# Mutants of a minibinder for the sensory rhodopsin transducer

The target is the sensory rhodopsin transducer from Pseudomonadota.

Target sequence: MSEALGKKVWAFPDAFLPAKGHPYKTTNHGDQFSHESLCIINYDKNSAEIVLDFLYEDQDPIENYIFTMKGKRSIHLRLDDIEINNQKLPREKPYSIVLKSNINVVAQLSRLDTTSEHNAFMTAMGWGSDV

Starting minibinder sequence: SELERVRDELRARLGRPVEVSYSERYDVYTLSVELDDGSGQNMLRVIQMDAKQASEEAFIRRARRRVRELAR

Predicted complex (target, then binder):
């Protein structure tokens, strides 16, 4: 029996893509603008099939955004970089993320906001569920 | 299949992992590419189009364009 690390369903109730902002440089990342990153690990040897649904306060959800990730891998999915039907996710609009996977994963959301002179970072582990 | 040929073409062009697929369950076309972001982090770049809104040909054109942008 494999060691069960993580959950198959993850919720992130408080996601937000700020306006693009100004460039922010660190020694390890080059120039960064405002964004959110969904950070996922798959500690299983098998590939994970992942489905994201994006929920909004005042529009219908964007559902069934799918991808796979290899086993024994860590990835970063930049939410400002994804594209659905030739469109990026709207900035400056609150939303939530539901992640569903066929195998256990661990997921974390981070946000960089570079819209002011003082950059702001936020990170939150998702709420994991087996439902 | 045509998507498999495109996948192989795009893999050759980038020299990086590329997947190109159609999902019958969700009725979507997906391009995914693994690239680092200049910091050594493994970054997944994904483009998706609903098959009800775009033809396979339209998706293939978009996928090729994205890979050209990434291949610089």
């Amino acid at each position: 029996m494999s060691e069960a690390l993580g959950k198959k369903v993850w919720a992130f109730p408080d996601a937000f893509l700020p306006a693009k902002g100004h460039p922010y440089k660190t020694t390890n990342h080059g120039d960064q603008f405002s964004h959110e990153s969904l950070c996922i690990i798959n500690y299983d040897k098998n590939s994970a099939e992942i489905v994201l649904d994006f929920l909004y306060e005042d529009q219908d959800p964007i559902e069934n955004y799918i991808f796979t990730m290899k086993g024994k891998r860590s990835i970063h999915l930049r939410l400002d970089d994804i594209e659905i039907n030739n469109q990026k996710l709207p900035r400056e609009k609150p939303y939530s993320i539901v992640l569903k996977s066929n195998i256990n994963v661990v997921a974390q959301l981070s946000r960089l906001d570079t819209t002011s002179e003082h950059n702001a970072f936020m990170t939150a582990m998702g709420w994991g569920s087996d439902v | 299949s045509e998507l498999e040929r495109v996948r192989d073409e795009l893999r050759a062009r980038l020299g990086r992992p590329v997947e190109v697929s159609y999902s019958e369950r969700y009725d979507v076309y997906t391009l995914s590419v693994e690239l680092d972001d200049g910091s050594g982090q493994n970054m997944l770049r994904v483009i998706q189009m609903d098959a009800k809104q775009a033809s396979e040909e339209a998706f293939i054109r978009r996928a090729r364009r994205r890979v050209r942008e990434l291949a610089r």

Nothing here was tested at the bench: the structures, and every effect on binding, are a model's predictions.

Mutant 1. The mutation was Ser23→Asp, on the first strand of the binder. Computed binding stayed about level with the running best, which was therefore kept. Ser23 had only grazed the target's Ile66, while Asp23 rested against it more fully. Elsewhere, the binder's Arg25 formed a salt bridge with the target's Glu49. These additions brought no predicted benefit, perhaps because a charged side chain gains little from a nonpolar neighbor such as isoleucine.

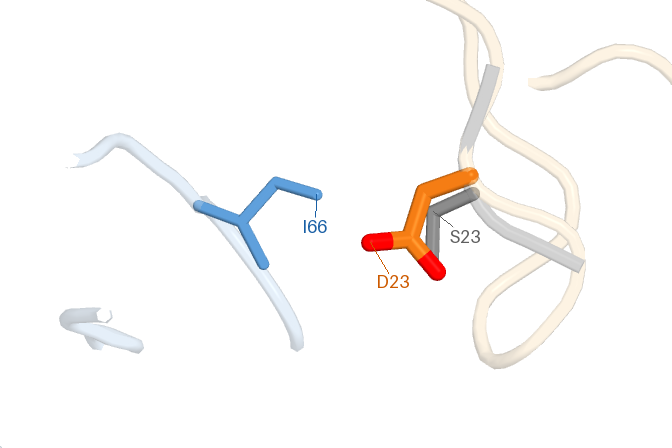
Ser23→Asp beside the target's Ile66, with the old side chain in gray, the new one in orange and the target in blue. These views use one predicted model apiece and draw its polar contacts as dashes; the discussion ignores those that don't recur across predictions.

Mutant 2. Met49→Gln changed a residue on the binder's third strand, near a loop of the target. It ranked worse than the running best, which stayed in place. Met49 had made only slight contact with the target's Asn85 and Asn86. Gln49 formed a hydrogen bond with Asn85, and two arginines on the binder's second helix also gained contacts: Arg62 with Asn86, and Arg66 with Glu83 through a salt bridge. The contacts gained do not explain the loss; one possible reason is that the polar amide gave up nonpolar surface that methionine had supplied.

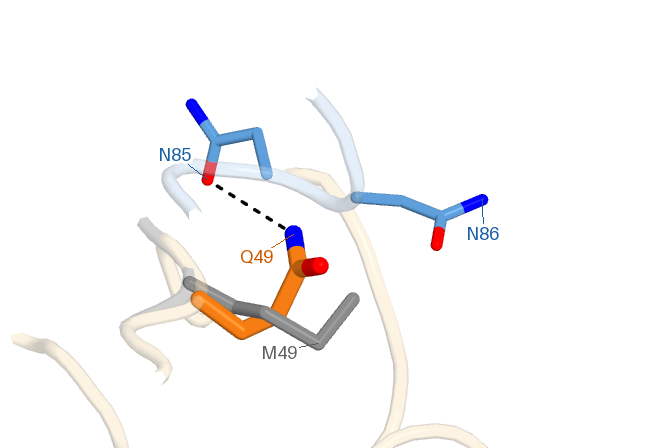
Met49→Gln near the target's Asn85 and Asn86.

Mutant 3. Leu44→Pro fell in the middle of the third strand, which pairs with a strand of the target. The modelled interaction got weaker, and the running best was retained. Leu44 had lain against the target's Phe67 and Ile75, while its backbone was hydrogen-bonded to that of His76. Pro44 kept only the contact with Ile75. Proline has no backbone N–H to offer and is a poor fit for a paired strand, which probably accounts for at least part of the drop.

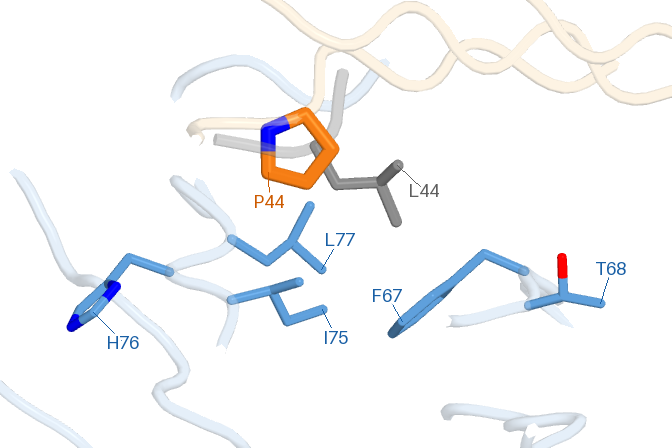
Leu44→Pro among the target's Phe67, Thr68, Ile75, His76 and Leu77.

Mutant 4. Tyr26→Phe removed a single hydroxyl group from a loop residue of the binder. Predicted binding was essentially unchanged, so the running best stood. Both side chains sat against the same target residues, Val51, Asn64 and Ile66, and the tyrosine hydroxyl had made no recorded hydrogen bond to the target. The likely inference is that the ring does most of the work here and the hydroxyl adds little.

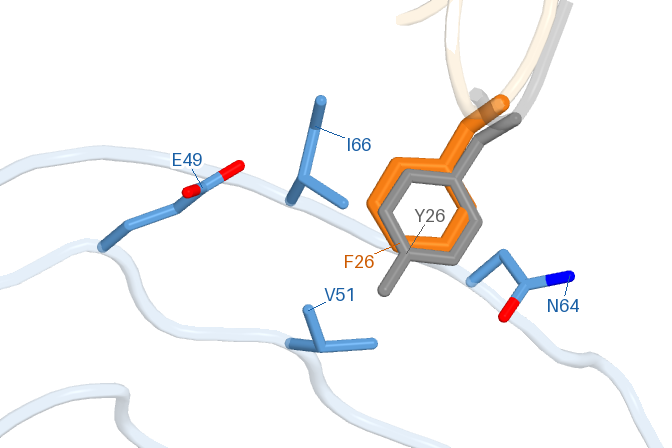
Tyr26→Phe beside the target's Glu49, Val51, Asn64 and Ile66.

Mutant 5. Ser39→Glu put a longer, negatively charged side chain on a binder loop. It ranked level with the running best, which was not replaced. Serine and glutamate alike touched the target's His29, and no other contact changed. Since the glutamate formed no recorded salt bridge or hydrogen bond, its charge probably had little to act on.

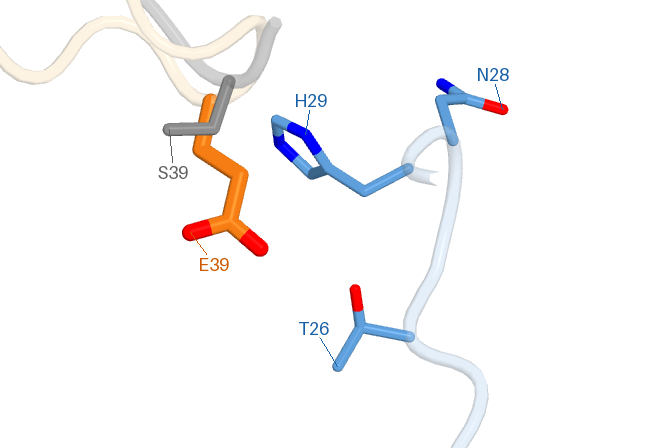
Ser39→Glu near the target's Thr26, Asn28 and His29.

Mutant 6. Met49→Thr returned to the third-strand position beside the target's asparagine loop. Computed binding went down, and the running best carried on unaltered. Where methionine had lightly touched Asn85 and Asn86, the shorter threonine made only faint contact with Asn85. Other binder residues gained contacts: Gln41 a hydrogen bond with His76, Val46 a contact with Leu77, and Gln53 one with Asn85. These did not make up the difference. As with glutamine at this position, a loss of nonpolar surface is a plausible cause.

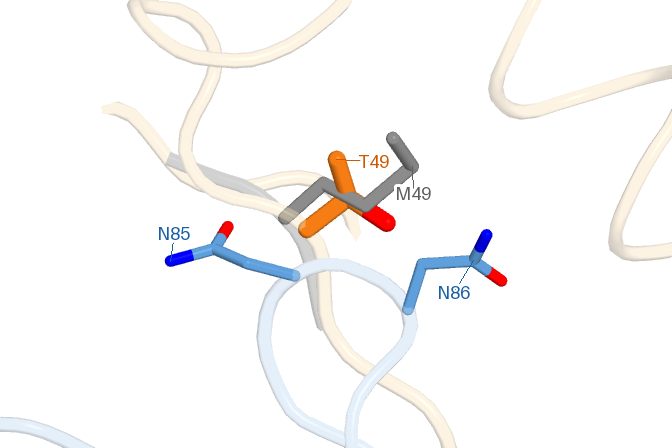
Met49→Thr near the target's Asn85 and Asn86.

Mutant 7. Asn42→Asp exchanged a neutral amide for a negative charge on the third strand. The model saw no real difference in binding, and the running best remained. Asn42 had met the target through a backbone-to-backbone hydrogen bond with His76, and Asp42 preserved it. The binder's neighboring Gln41 also gained a hydrogen bond with His76. Because residue 42 contributes through its backbone, the identity of its side chain may matter little.

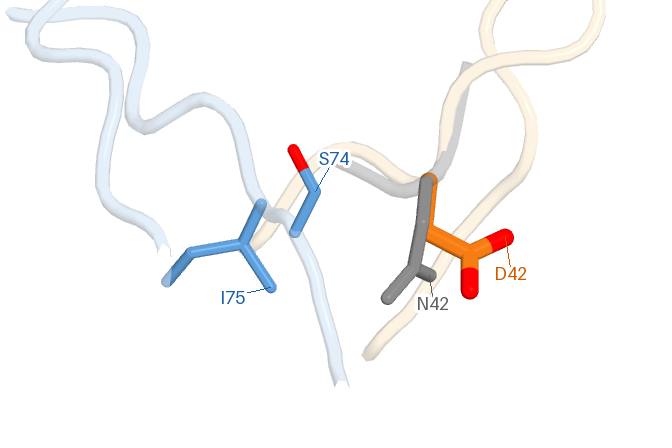
Asn42→Asp near the target's Ser74 and Ile75.

Mutant 8. Gln48→Ile replaced a polar side chain with a branched nonpolar one, again on the third strand. This mutant ranked worse, leaving the running best as it was. The side chain of Gln48 had been hydrogen-bonded to the target's backbone at Asn64 and Ile66, and had also rested on Tyr65. Ile48 lost both hydrogen bonds, stayed against Tyr65 and added a contact with Ile66; the backbone pairing with Glu83 and Asn85 survived. Isoleucine's modest nonpolar surface probably did not repay the lost polar contacts.

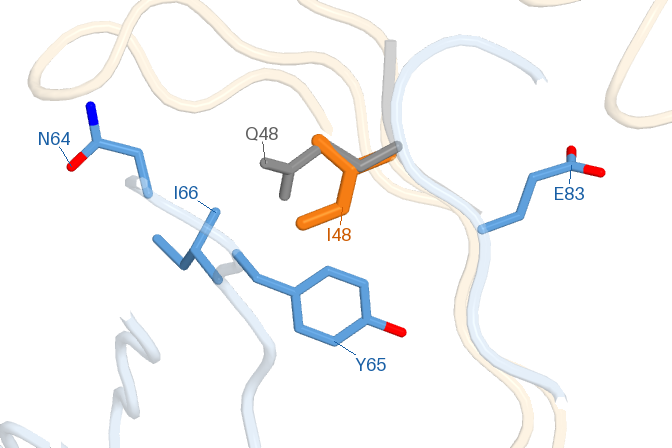
Gln48→Ile among the target's Asn64, Tyr65, Ile66 and Glu83.

Mutant 9. Tyr26→Met replaced the loop tyrosine with a flexible, nonaromatic side chain. The predicted interaction weakened, and the running best was kept. Met26 still touched the target's Val51, Asn64 and Ile66. Around it, the binder's Ser23 gained a contact with Ile66 and Arg25 a salt bridge with the target's Glu49, but Val28 lost its contact with Ile66 and Gln48 its hydrogen bond to the backbone of Asn64. Phenylalanine had held level at this position, so an aromatic ring appears to suit it better than a flexible chain of similar reach.

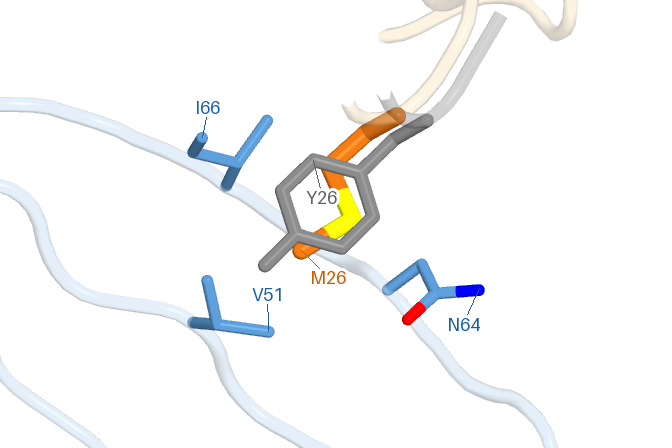
Tyr26→Met beside the target's Val51, Asn64 and Ile66.

Mutant 10. Glu34→Leu removed a negative charge from the binder's second strand, at the margin of the interface. Computed binding hardly moved, so the running best was unchanged. Glu34 had only skimmed the target's Lys70, and Leu34 only skimmed Ile75. With so little contact before or after, this position probably has little influence on binding in the model.

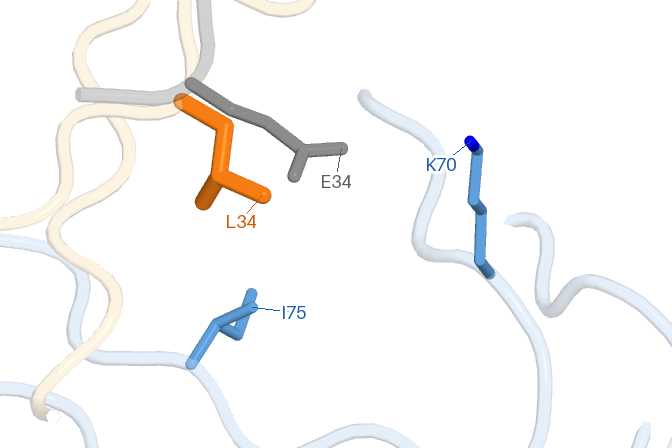
Glu34→Leu near the target's Lys70 and Ile75.

Mutant 11. Arg45→His changed a third-strand residue that faces an acidic part of the target. It ranked far better and became the new running best, so His45 was present in the mutants that followed. Arg45 had formed a salt bridge with the target's Asp81. His45 instead made a hydrogen bond with Asp81 and lay against it, while the binder's Val46 gained a contact with the target's Leu77. A compact aromatic ring that can also hydrogen-bond may fit better beside this aspartate than a long arginine, though the contacts alone do not account for so large a gain.

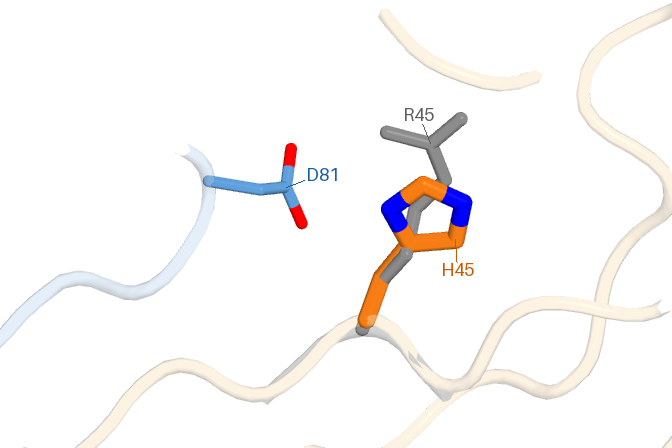
Arg45→His beside the target's Asp81.

Mutant 12. Gln53→Lys, tried with His45 in place, added a positive charge to a binder loop. Predicted binding held steady, and the running best was not displaced. Glutamine and lysine both made only slight contact with the target's Asn85. Asparagine is neutral, so lysine's charge probably found no strong partner there.

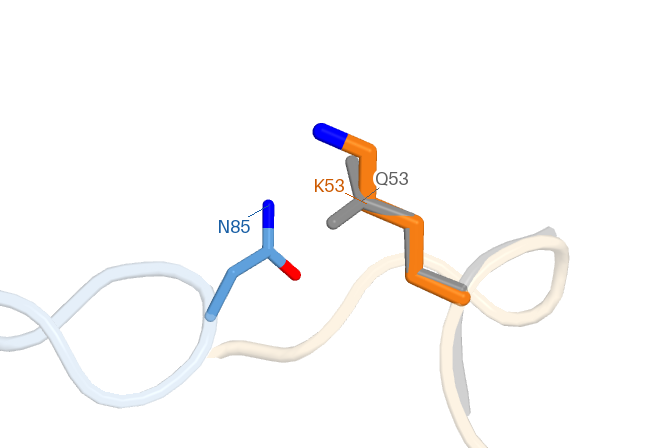
Gln53→Lys near the target's Asn85.

Mutant 13. Gln41→Arg placed a longer, positively charged side chain near the start of the third strand. The result was a near tie, and the running best stayed. Both residues rested against the target's His76. The backbone of the binder's Gly38 gained a hydrogen bond with the target's His29, while Val46 lost its contact with Leu77. These small changes may have offset each other.

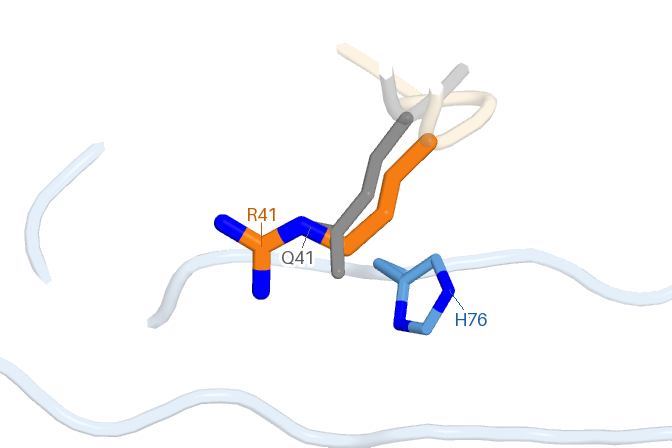
Gln41→Arg beside the target's His76.

Mutant 14. Leu44→Arg put a long, charged side chain at the mid-strand position. The modelled interaction became weaker, and the running best was retained. Leu44 had covered the target's Phe67 and Ile75. Arg44 kept Ile75, reached Leu77 and hydrogen-bonded to the backbone of Thr68, and the backbone pairing with His76 was intact, but the contact with Phe67 was gone. The binder's His45 also lost its contact with Asp81, though not its hydrogen bond. A charged group is probably a poor replacement for leucine beside these nonpolar side chains.

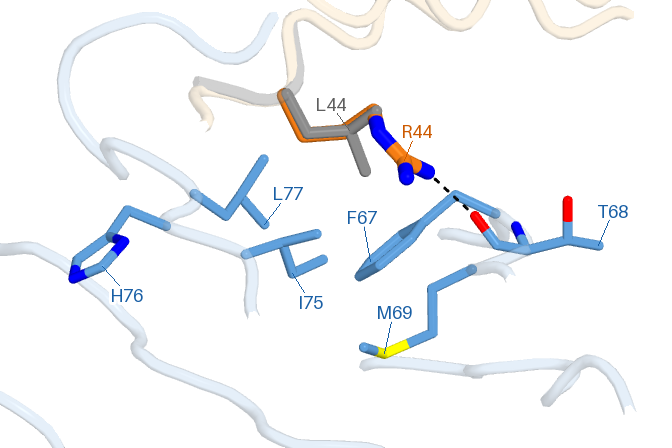
Leu44→Arg among the target's Phe67, Thr68, Met69, Ile75, His76 and Leu77.

Mutant 15. Met49→Arg brought a long, positively charged side chain to the asparagine loop. It ranked far worse, and the running best went forward without it. Arg49 made more contact than methionine had: it lay against both Asn85 and Asn86 and hydrogen-bonded to Asn86. Val46, however, lost its contact with the target's Leu77. More contact plainly did not mean stronger predicted binding; the added charge, with no acidic partner recorded for it, may have been costly.

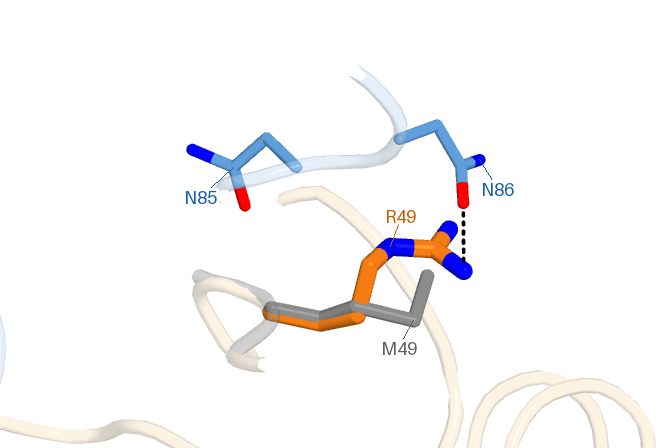
Met49→Arg near the target's Asn85 and Asn86.

Mutant 16. Met43→Tyr introduced a bulky aromatic ring on the third strand. Computed binding declined, and the running best was left alone. Both side chains rested against the target's His76 and Arg78. The binder's Arg62 gained a hydrogen bond with Asn86, whereas Val46 lost its contact with Leu77. The contacts give no clear explanation, although the rigid ring may fit less easily than flexible methionine.

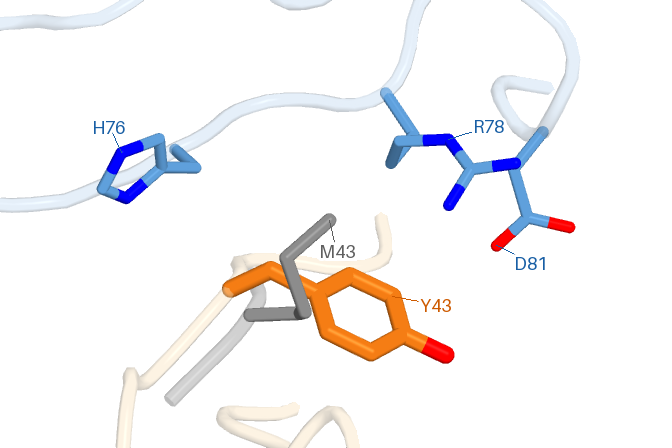
Met43→Tyr near the target's His76, Arg78 and Asp81.

Mutant 17. Val46→Asp placed a negative charge at a third-strand position surrounded by nonpolar parts of the target. Predicted binding fell sharply, and the running best held its place. Val46 had touched Tyr65, Phe67 and Leu77, and its backbone had bonded to Tyr65 and paired with Glu83. Asp46 retained only the pairing with Glu83. Gains elsewhere, a contact between the binder's Thr30 and Ile66 and a hydrogen bond between Gln41 and His76, did not compensate. A charged side chain is likely to be costly among such neighbors.

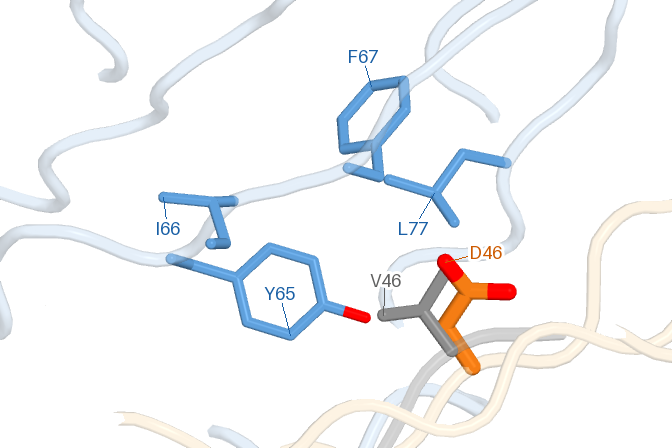
Val46→Asp among the target's Tyr65, Ile66, Phe67 and Leu77.

Mutant 18. Val46→Met kept the same position nonpolar but made the side chain longer. It ranked worse, so valine remained in the running best. Met46 kept the contacts with Tyr65 and Phe67 and both backbone interactions, but lost Leu77. The binder's Thr30 gained a contact with Ile66, while His45 no longer lay against Asp81. The longer, more flexible chain probably fits this site less well than compact valine.

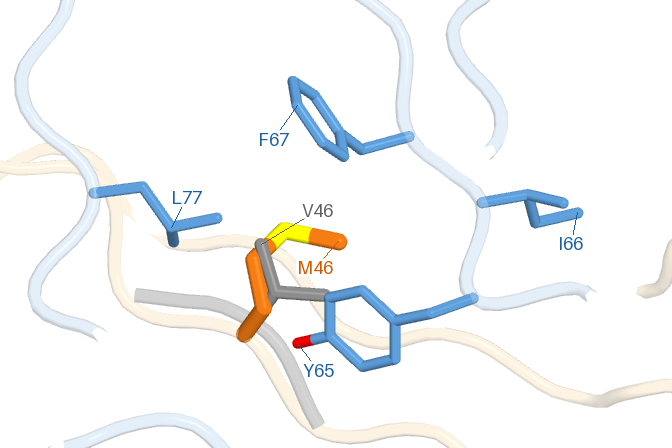
Val46→Met among the target's Tyr65, Ile66, Phe67 and Leu77.

Mutant 19. Gln48→Phe set a large aromatic ring where glutamine had been. The modelled interaction got stronger, and this mutant, carrying both His45 and Phe48, became the running best. The side chain's hydrogen bonds to the backbone of Asn64 and Ile66 were lost, but Phe48 lay against Tyr65, Ile66, Phe67 and Ile84 and kept its backbone pairing with Glu83 and Asn85. Nearby, the binder's Thr30 gained a hydrogen bond to the backbone of Ile66 and a contact with Phe67. Val28 moved from Ile66 to Tyr65, and Val46 lost both its contact and its backbone hydrogen bond with Tyr65. The broad ring probably repaid the lost polar contacts with nonpolar ones, as the smaller isoleucine had not.

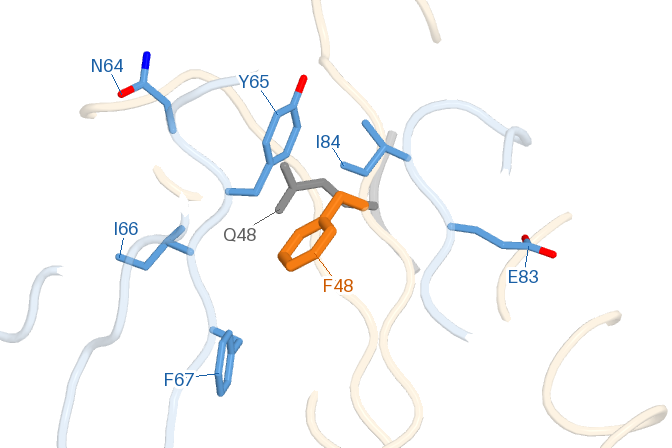
Gln48→Phe among the target's Asn64, Tyr65, Ile66, Phe67, Glu83 and Ile84.

The overall best was this last mutant, which differs from the starting design by Arg45→His and Gln48→Phe and ranked far better than it.

Final minibinder sequence: SELERVRDELRARLGRPVEVSYSERYDVYTLSVELDDGSGQNMLHVIFMDAKQASEEAFIRRARRRVRELAR

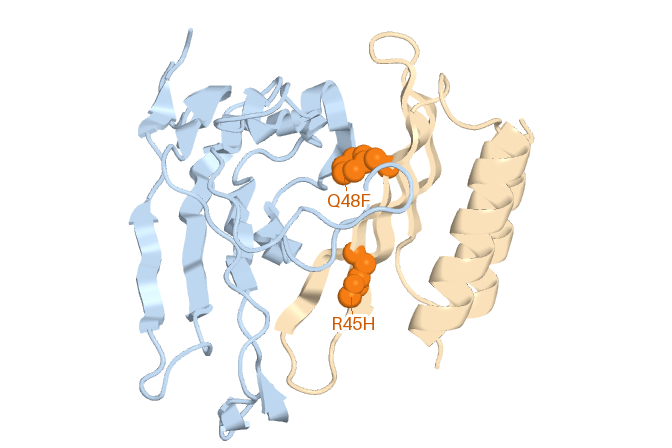
The whole final complex, with the target in pale blue, the binder in pale orange and the side chains that differ from the start as orange spheres.

What this target wants from a binder, as far as the predictions show, is a well-paired strand with a different demand at each position. The binder's third strand carries most of the interface. At position 44 they favor leucine, which covers Phe67; proline and arginine both lost that contact and ranked worse. At 46 they favor compact, nonpolar valine over longer methionine and, by a wide margin, over charged aspartate. At 48 a broad aromatic ring was preferred to glutamine, and glutamine to isoleucine, so nonpolar character alone was not enough.

Position 45, beside the target's Asp81, favored histidine over arginine by a large margin, although no other residue was tried there. At 49 methionine outranked glutamine, threonine and especially arginine, even where the replacements made new contacts. Methionine was also preferred to tyrosine at 43, for reasons that remain unclear. On the loop before the second strand, position 26 calls for an aromatic ring, with or without a hydroxyl.

Positions 23, 34, 39, 41, 42 and 53 tolerated the single change tried at each, which makes them reasonable places to adjust other properties. Arg62 and Arg66 on the second helix form salt bridges with the target's Glu83 and Asp81 in the final model, but neither was varied, so their importance is untested.

The predictions advise against placing charge at 44, 46 or 49, and against breaking the strand's backbone pairing. They also caution against judging a mutation by its new contacts alone, since several mutants gained hydrogen bonds or salt bridges and still ranked worse.